# Side-chain preferences of a minibinder against an archaeal tetratricopeptide repeat protein

The target is a tetratricopeptide repeat protein from Archaea.

Target sequence: MTGLFGKKSNKKESSVRNQMKELRKLVKDKQYDKAIKVGDGILRKTPHNHDVHFIIGGIYYMRGKLKTALIHFDEALKIGEYDPDVLLLKANAHFKLGQIKDSIASCEKLKEIDPKNKSLKELESKIQQRNKN

Starting minibinder: MEVIDLSEFDLPDEALPAYEKVVSNLQFAKFRIERIKDEEVREDLEDALDRLVFLFKVMVVNADPSDYESQLDYIRSNLKELQEAVQEQLEKEA

Predicted complex (target, then binder):
Amino acid sequence: MTGLFGKKSNKKESSVRNQMKELRKLVKDKQYDKAIKVGDGILRKTPHNHDVHFIIGGIYYMRGKLKTALIHFDEALKIGEYDPDVLLLKANAHFKLGQIKDSIASCEKLKEIDPKNKSLKELESKIQQRNKN
Amino acid sequence: MEVIDLSEFDLPDEALPAYEKVVSNLQFAKFRIERIKDEEVREDLEDALDRLVFLFKVMVVNADPSDYESQLDYIRSNLKELQEAVQEQLEKEA
Repeated sequence: MTGLFGKKSNKKESSVRNQMKELRKLVKDKQYDKAIKVGDGILRKTPHNHDVHFIIGGIYYMRGKLKTALIHFDEALKIGEYDPDVLLLKANAHFKLGQIKDSIASCEKLKEIDPKNKSLKELESKIQQRNKN
Repeated sequence: MEVIDLSEFDLPDEALPAYEKVVSNLQFAKFRIERIKDEEVREDLEDALDRLVFLFKVMVVNADPSDYESQLDYIRSNLKELQEAVQEQLEKEA
């Protein structure tokens, strides 16, 4: 009977919750280098944490480090998440890198989830205009 | 106390009024969330607002002028959903 101590996941979840609070505070205070460091620490415990990848990816996106941002956005989406924010940022990042096939693929996934998204329609228009030129 | 300082972004003067209105509405949501008595619900809604504020900053930093209205609409839509959840909770506590 080994069920007496099956609460390690609860303690790990509580510890990650506290680290997430610290991460969010650092982001609010624009301490992005420290936020990335704390986020990396969370990822050592929970490597697929969607929120951490979204935050770190967003920071790199703001810094113009689009390839690094895409690595994190792809990790965020691996947990079966259909996050329209991440899909939209991914589509835009691919578009800015000139990776039009990958931008279209992300747009198609976003359309399945949120077909009325106006930012999606705007990006699709930009893709079509670029193909004409 | 401001959720977003728009002077940090390279927005042209003609775009500022629409962005300032969205920022004001984000600030109002923050104020309303702070009035929620249930600590767990308040913290969850604070996290949702913080995520929305962060998303707004990410979208604004490299925005082309052609993106302004669709970005504002996207944030407004998410904020409307958040404000509805806030309103429902405040009514439960009234």

All structures and binding effects described here are computed with a model rather than measured.

## Helices 2 and 3 and the N-terminal loop

Next to the starting design, which serves as the first reference, the D67Y variant is predicted to bind the target less well. In helix 3 of the binder, D67 forms a salt bridge with target K126 while lying near the like-charged E122. Tyrosine rests against these residues and makes a backbone hydrogen bond with E122, but cannot keep the ion pair. The salt bridge from binder D73 to target K118 also disappears, so the lost charge pairing may outweigh the added packing.

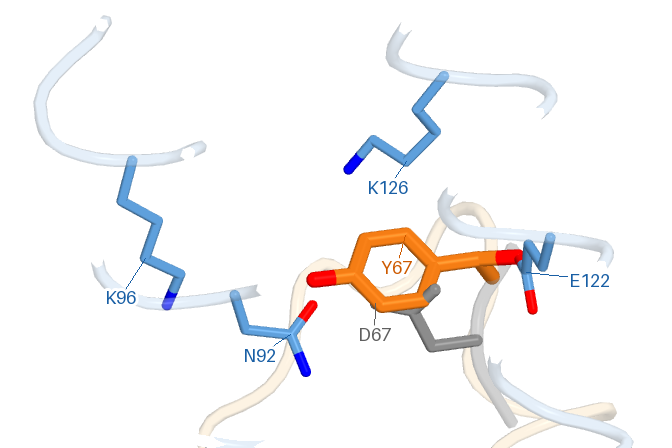
D67Y beside target K96, E122 and K126, with the old side chain in gray, the new one in orange and target residues in blue. Throughout, dashed lines are the polar contacts of just the one model drawn; some don't hold up in repeat predictions, and the text doesn't count them.

Together, D50A and L55F in helix 2 disfavor binding in the model. Alanine gives up the salt bridge that D50 makes with target K28. Phenylalanine retains the leucine's contacts with target F54 and D85 and extends to L89. The missing salt bridge is a plausible cost, although the design does not separate the mutations.

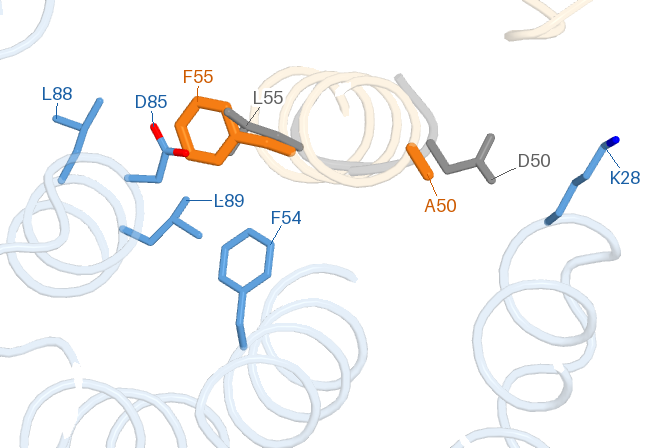
L55F and D50A with target K28, F54, D85, L88 and L89.

With R51K and M59D, predicted binding deteriorates sharply. In the reference, binder R51 lies against target F54 and pairs with the acidic D83 and D85, while binder M59 only grazes target L88, L89 and S119. The variant cannot be placed reliably on the target, so its contacts are unknown. A carboxylate beside leucines is probably unfavorable, but the shorter lysine may also contribute.

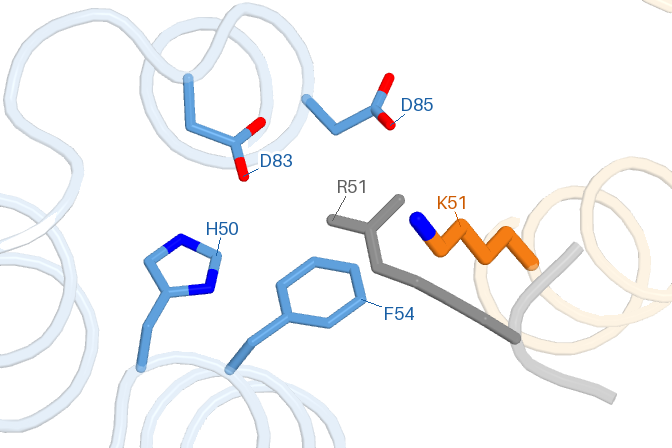
R51K with target H50, F54, D83 and D85.

E8R is likely a major setback. From the binder's N-terminal loop, E8 lies against target K30 and forms a salt bridge with it, whereas arginine finds no lasting partner. Binder L55 also loses contact with target F54. The reversal presumably turns attraction to K30 into repulsion.

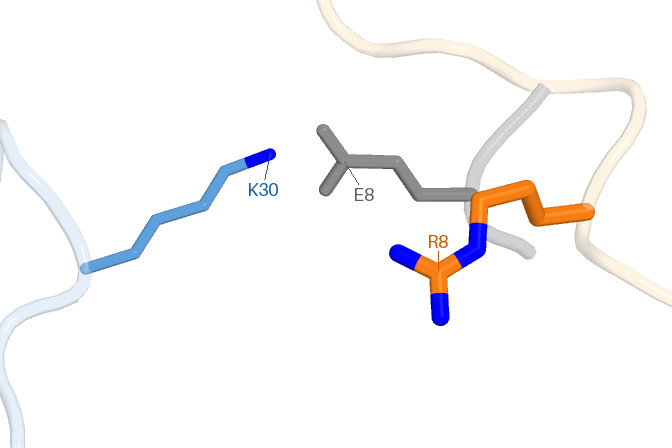
E8R beside target K30.

After F54Y, the binder is expected to show roughly the affinity of the reference. Binder F54, in helix 2, occupies a nonpolar patch formed by target V27, F54, I55, G58, I59 and M62. Tyrosine preserves most of this packing and hydrogen-bonds to the backbone of target I55 and I59. These bonds may just repay the cost of burying a hydroxyl, and phenylalanine stays.

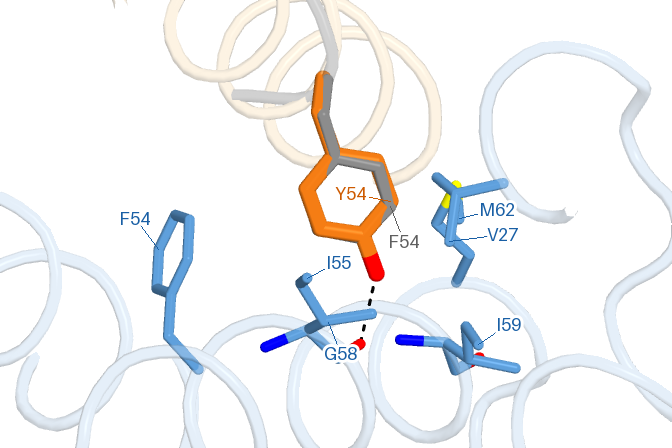
F54Y among target V27, F54, I55, G58, I59 and M62.

The variant carrying D47M and D67L is predicted to bind about as well as the reference. In helix 2, methionine exchanges the salt bridge with target R24 for a glancing contact. Leucine leaves target K126 for F95 and L123, and the binder shifts on the target, with its D64 also losing a salt bridge to K126. New nonpolar packing may offset the lost ion pairs, but neither mutation is kept.

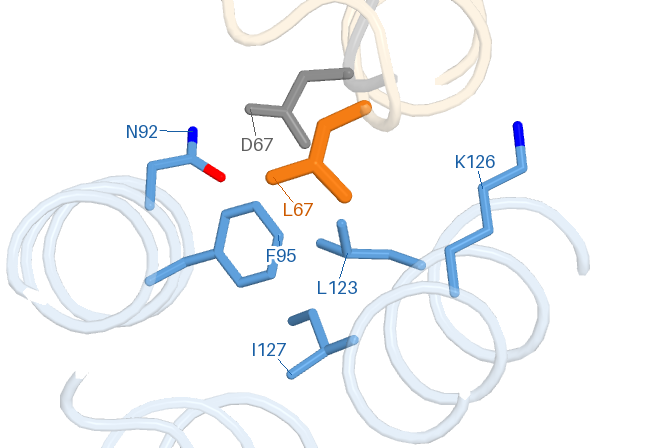
D67L near target F95, L123, K126 and I127, with the old binder laid onto the new pose.

## Helix 3 and position 43

S70K, within helix 3, strongly disfavors predicted binding. Binder S70 sits against target K118 and makes a backbone hydrogen bond with S119. Lysine loses these contacts and lies against target E122 without forming a salt bridge. The site seems to leave little room for a long side chain, and a positive charge near K118 may add to the penalty.

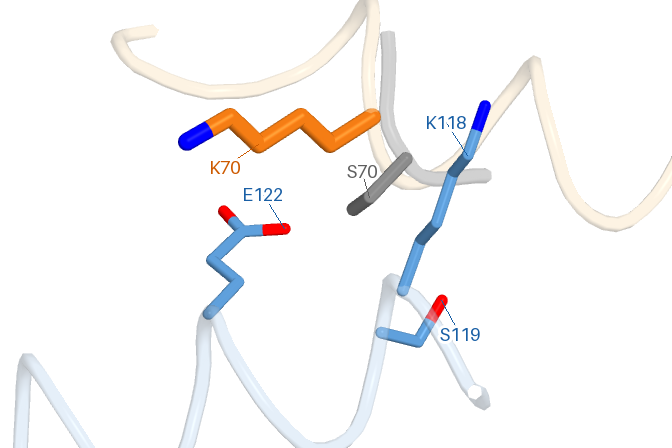
S70K with target K118, S119 and E122.

For E69D, predicted binding improves relative to the reference. Neither glutamate nor aspartate at this helix 3 position holds a stable contact with the target, so the contacts do not explain the gain. The mutation is carried forward, and this design becomes the reference.

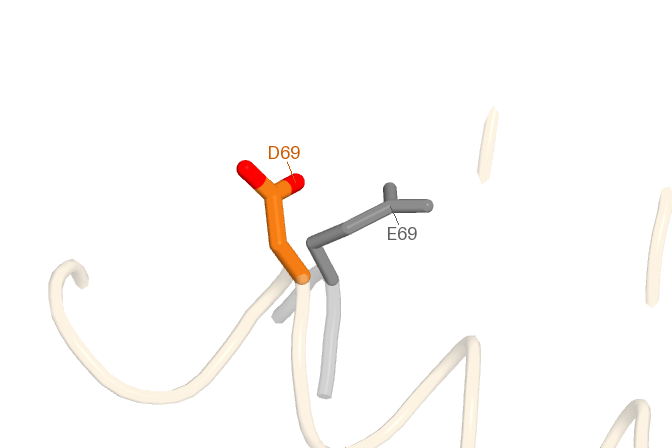
E69D, with no target residue close enough to be drawn.

E43A is likely a wash. Binder E43, in helix 2, pairs with target K21 in the starting design but has no persistent contact in the current reference. Alanine has none either, which suggests that the charge is dispensable.

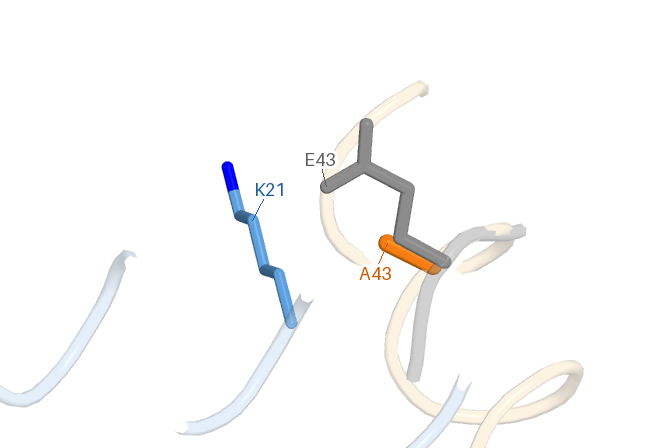
E43A near target K21.

After E43D, the binder is again expected to match the reference in affinity. Aspartate restricts the charge to a shorter side chain that only brushes target K21. Position 43 thus appears peripheral, and the glutamate is retained.

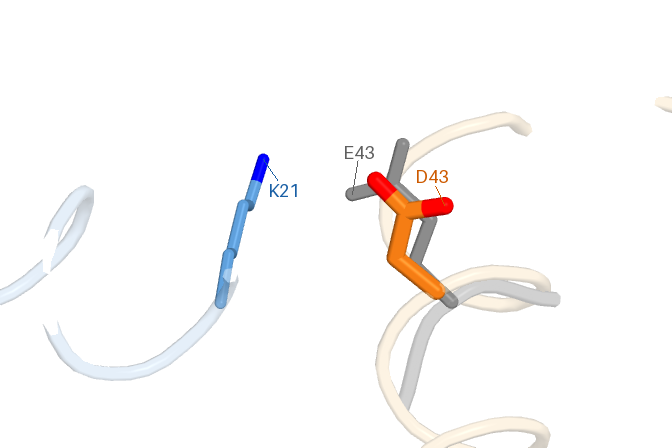
E43D near target K21.

Next to the reference, the S70N variant is predicted to bind less well. Serine here makes its backbone hydrogen bond with target S119 and rests against E122, whereas asparagine contacts K118 instead. Like lysine, it is larger than serine and loses the bond to S119, which points to size rather than charge alone.

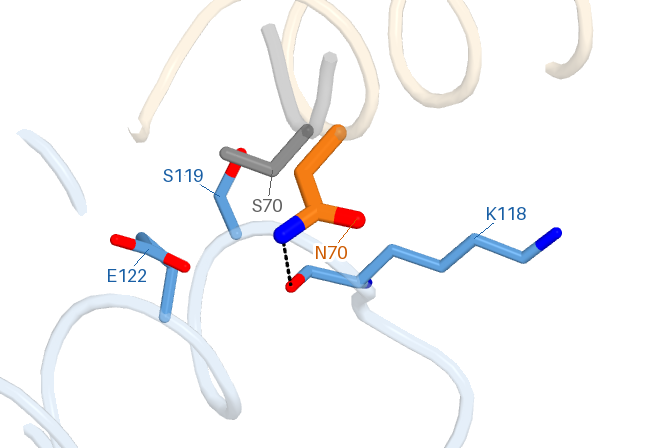
S70N with target K118, S119 and E122.

## Helix 2 and the following loop

The combination of V58T and D67S disfavors binding in the model. Binder V58, in helix 2, fits against target G58, Y61, M62 and L89. Threonine is similar in shape but more polar, and it loses Y61 and L89. Serine at position 67 reduces the salt bridge with target K126 to a hydrogen bond. Either change could account for the decline.

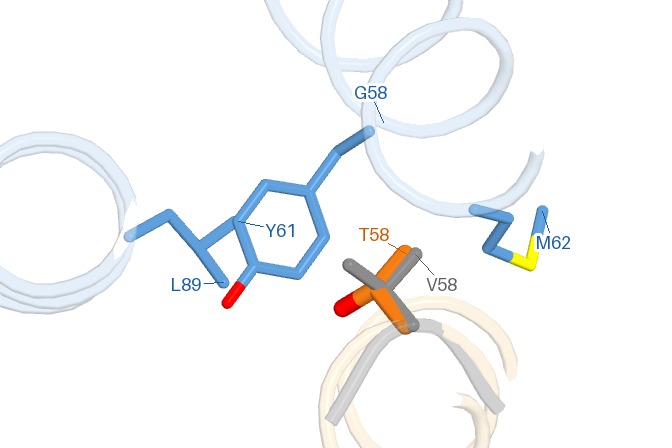
V58T with target G58, Y61, M62 and L89.

With M59A, predicted binding deteriorates sharply. The binder's methionine makes only light contact with target L88, L89 and S119, and alanine makes no steady contact at all. So small a change in contacts does not explain so large a loss. Methionine may fill space at the interface or support the binder's own fold.

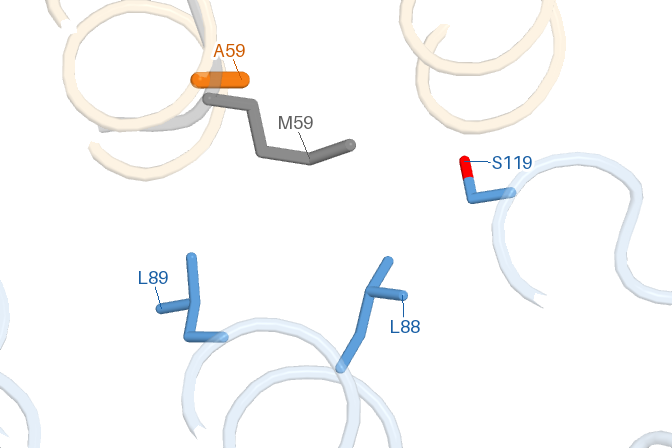
M59A with target L88, L89 and S119.

R51K combined with M59F is likely a major setback. Lysine keeps the arginine's packing and its salt bridges with target D83 and D85, and phenylalanine settles against target L88 and L89. Binder D47 no longer packs against target R24, but the contacts otherwise offer little explanation. Lysine may pair less effectively than arginine, or the rigid ring may fit less well than methionine. The effects cannot be separated.

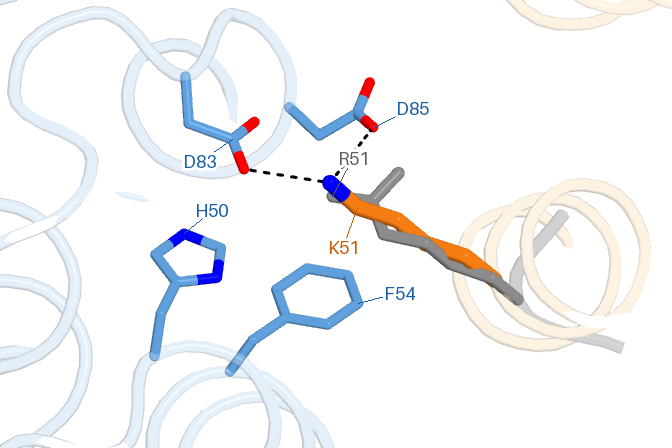
R51K, from the design that also carries M59F, with target H50, F54, D83 and D85.

After N62D, the binder is expected to remain about level with the reference in affinity. In the loop after helix 2, N62 only skims target M62 and K96. Aspartate adds a hydrogen bond to target Y61 and a salt bridge with K96, while binder S66 gains a hydrogen bond to target E122. The cost of stripping water from the carboxylate may cancel these gains, and asparagine stays.

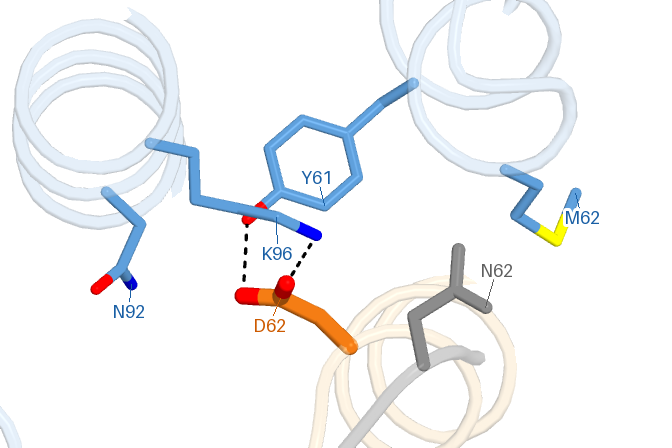
N62D with target Y61, M62, N92 and K96.

The variant carrying D50L and R51E is predicted to bind far less well than the reference. Leucine removes the charge that pairs with target K28, and glutamate puts a negative charge where arginine meets target D83 and D85. No dependable placement emerges for this design. Repulsion from the aspartates is a likely cause, though the loss at position 50 may share the blame.

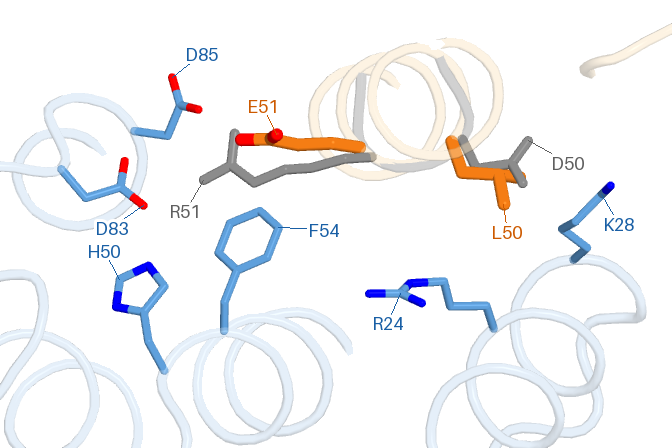
R51E and D50L near target K28, F54, D83 and D85, with the variant laid onto the earlier design's pose.

## Positions 70 and 74 of helix 3

Together, S70G and Y74H favor binding in the model. Glycine keeps the backbone hydrogen bond with target S119 and adds another with E122, and binder Q71 gains a backbone bond with S119. Histidine preserves the tyrosine's hydrogen bond to target D85 and its packing on L88, while turning the contact with N117 into a hydrogen bond. Binder D69 now meets target K118 and lies near the like-charged E122, and binder D73 loses its salt bridge with K118. The smaller residues may let helix 3 sit closer to the target, although neither can be credited alone. Both are carried forward.

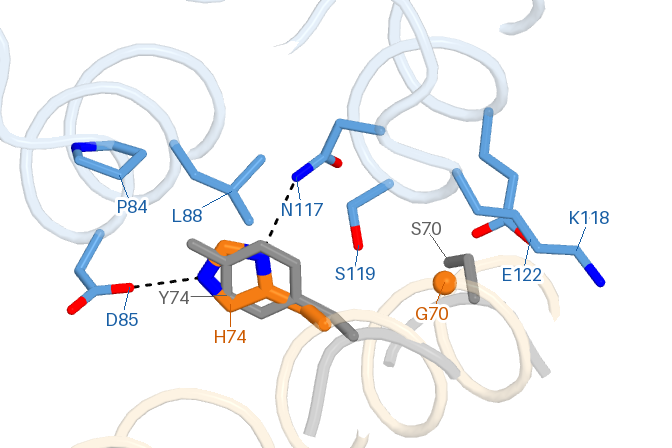
Y74H and S70G with target D85, L88, N117, K118, S119 and E122.

## What the target asks of a binder

The best design combines E69D, S70G and Y74H. It has a confidently modelled interface and is predicted to bind far better than the starting design.

Final minibinder: MEVIDLSEFDLPDEALPAYEKVVSNLQFAKFRIERIKDEEVREDLEDALDRLVFLFKVMVVNADPSDYDGQLDHIRSNLKELQEAVQEQLEKEA

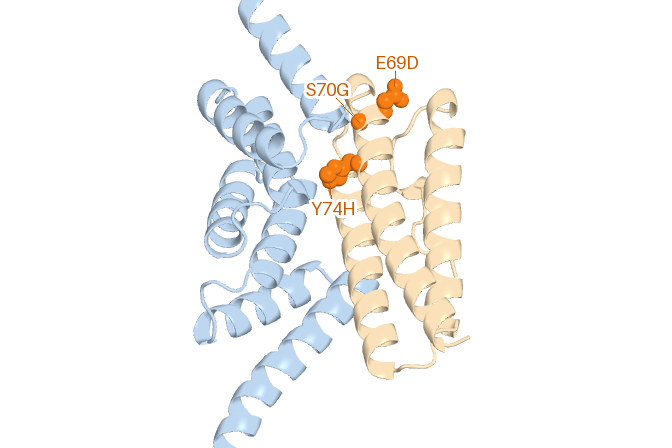
The final complex, with the target in pale blue, the binder in pale orange and the side chains that differ from the start as orange spheres.

The predictions favor a nonpolar center on binder helix 2. An aromatic residue at position 54, either phenylalanine or tyrosine, covers the patch around target I55 and G58, supported by binder L55, V58 and V61. Methionine is preferred at position 59 despite its light contacts, since every design that replaces it fares much worse.

Around this center, the model favors complementary charges. Binder E8 faces target K30, D50 faces K28, R51 faces D83 and D85, and D64 and D67 face K126. The evidence is direct for E8, whereas D50 and R51 change only alongside other mutations. The acids at positions 47 and 67 can be given up together in a shifted pose with new nonpolar packing, and positions 43 and 62 tolerate the substitutions tried.

On helix 3, the predictions favor aspartate at position 69 and a small residue at position 70, with glycine paired with H74 doing best. They argue against larger side chains at position 70, tyrosine at position 67, and any charge on the binder that matches the target charge facing position 8 or 51.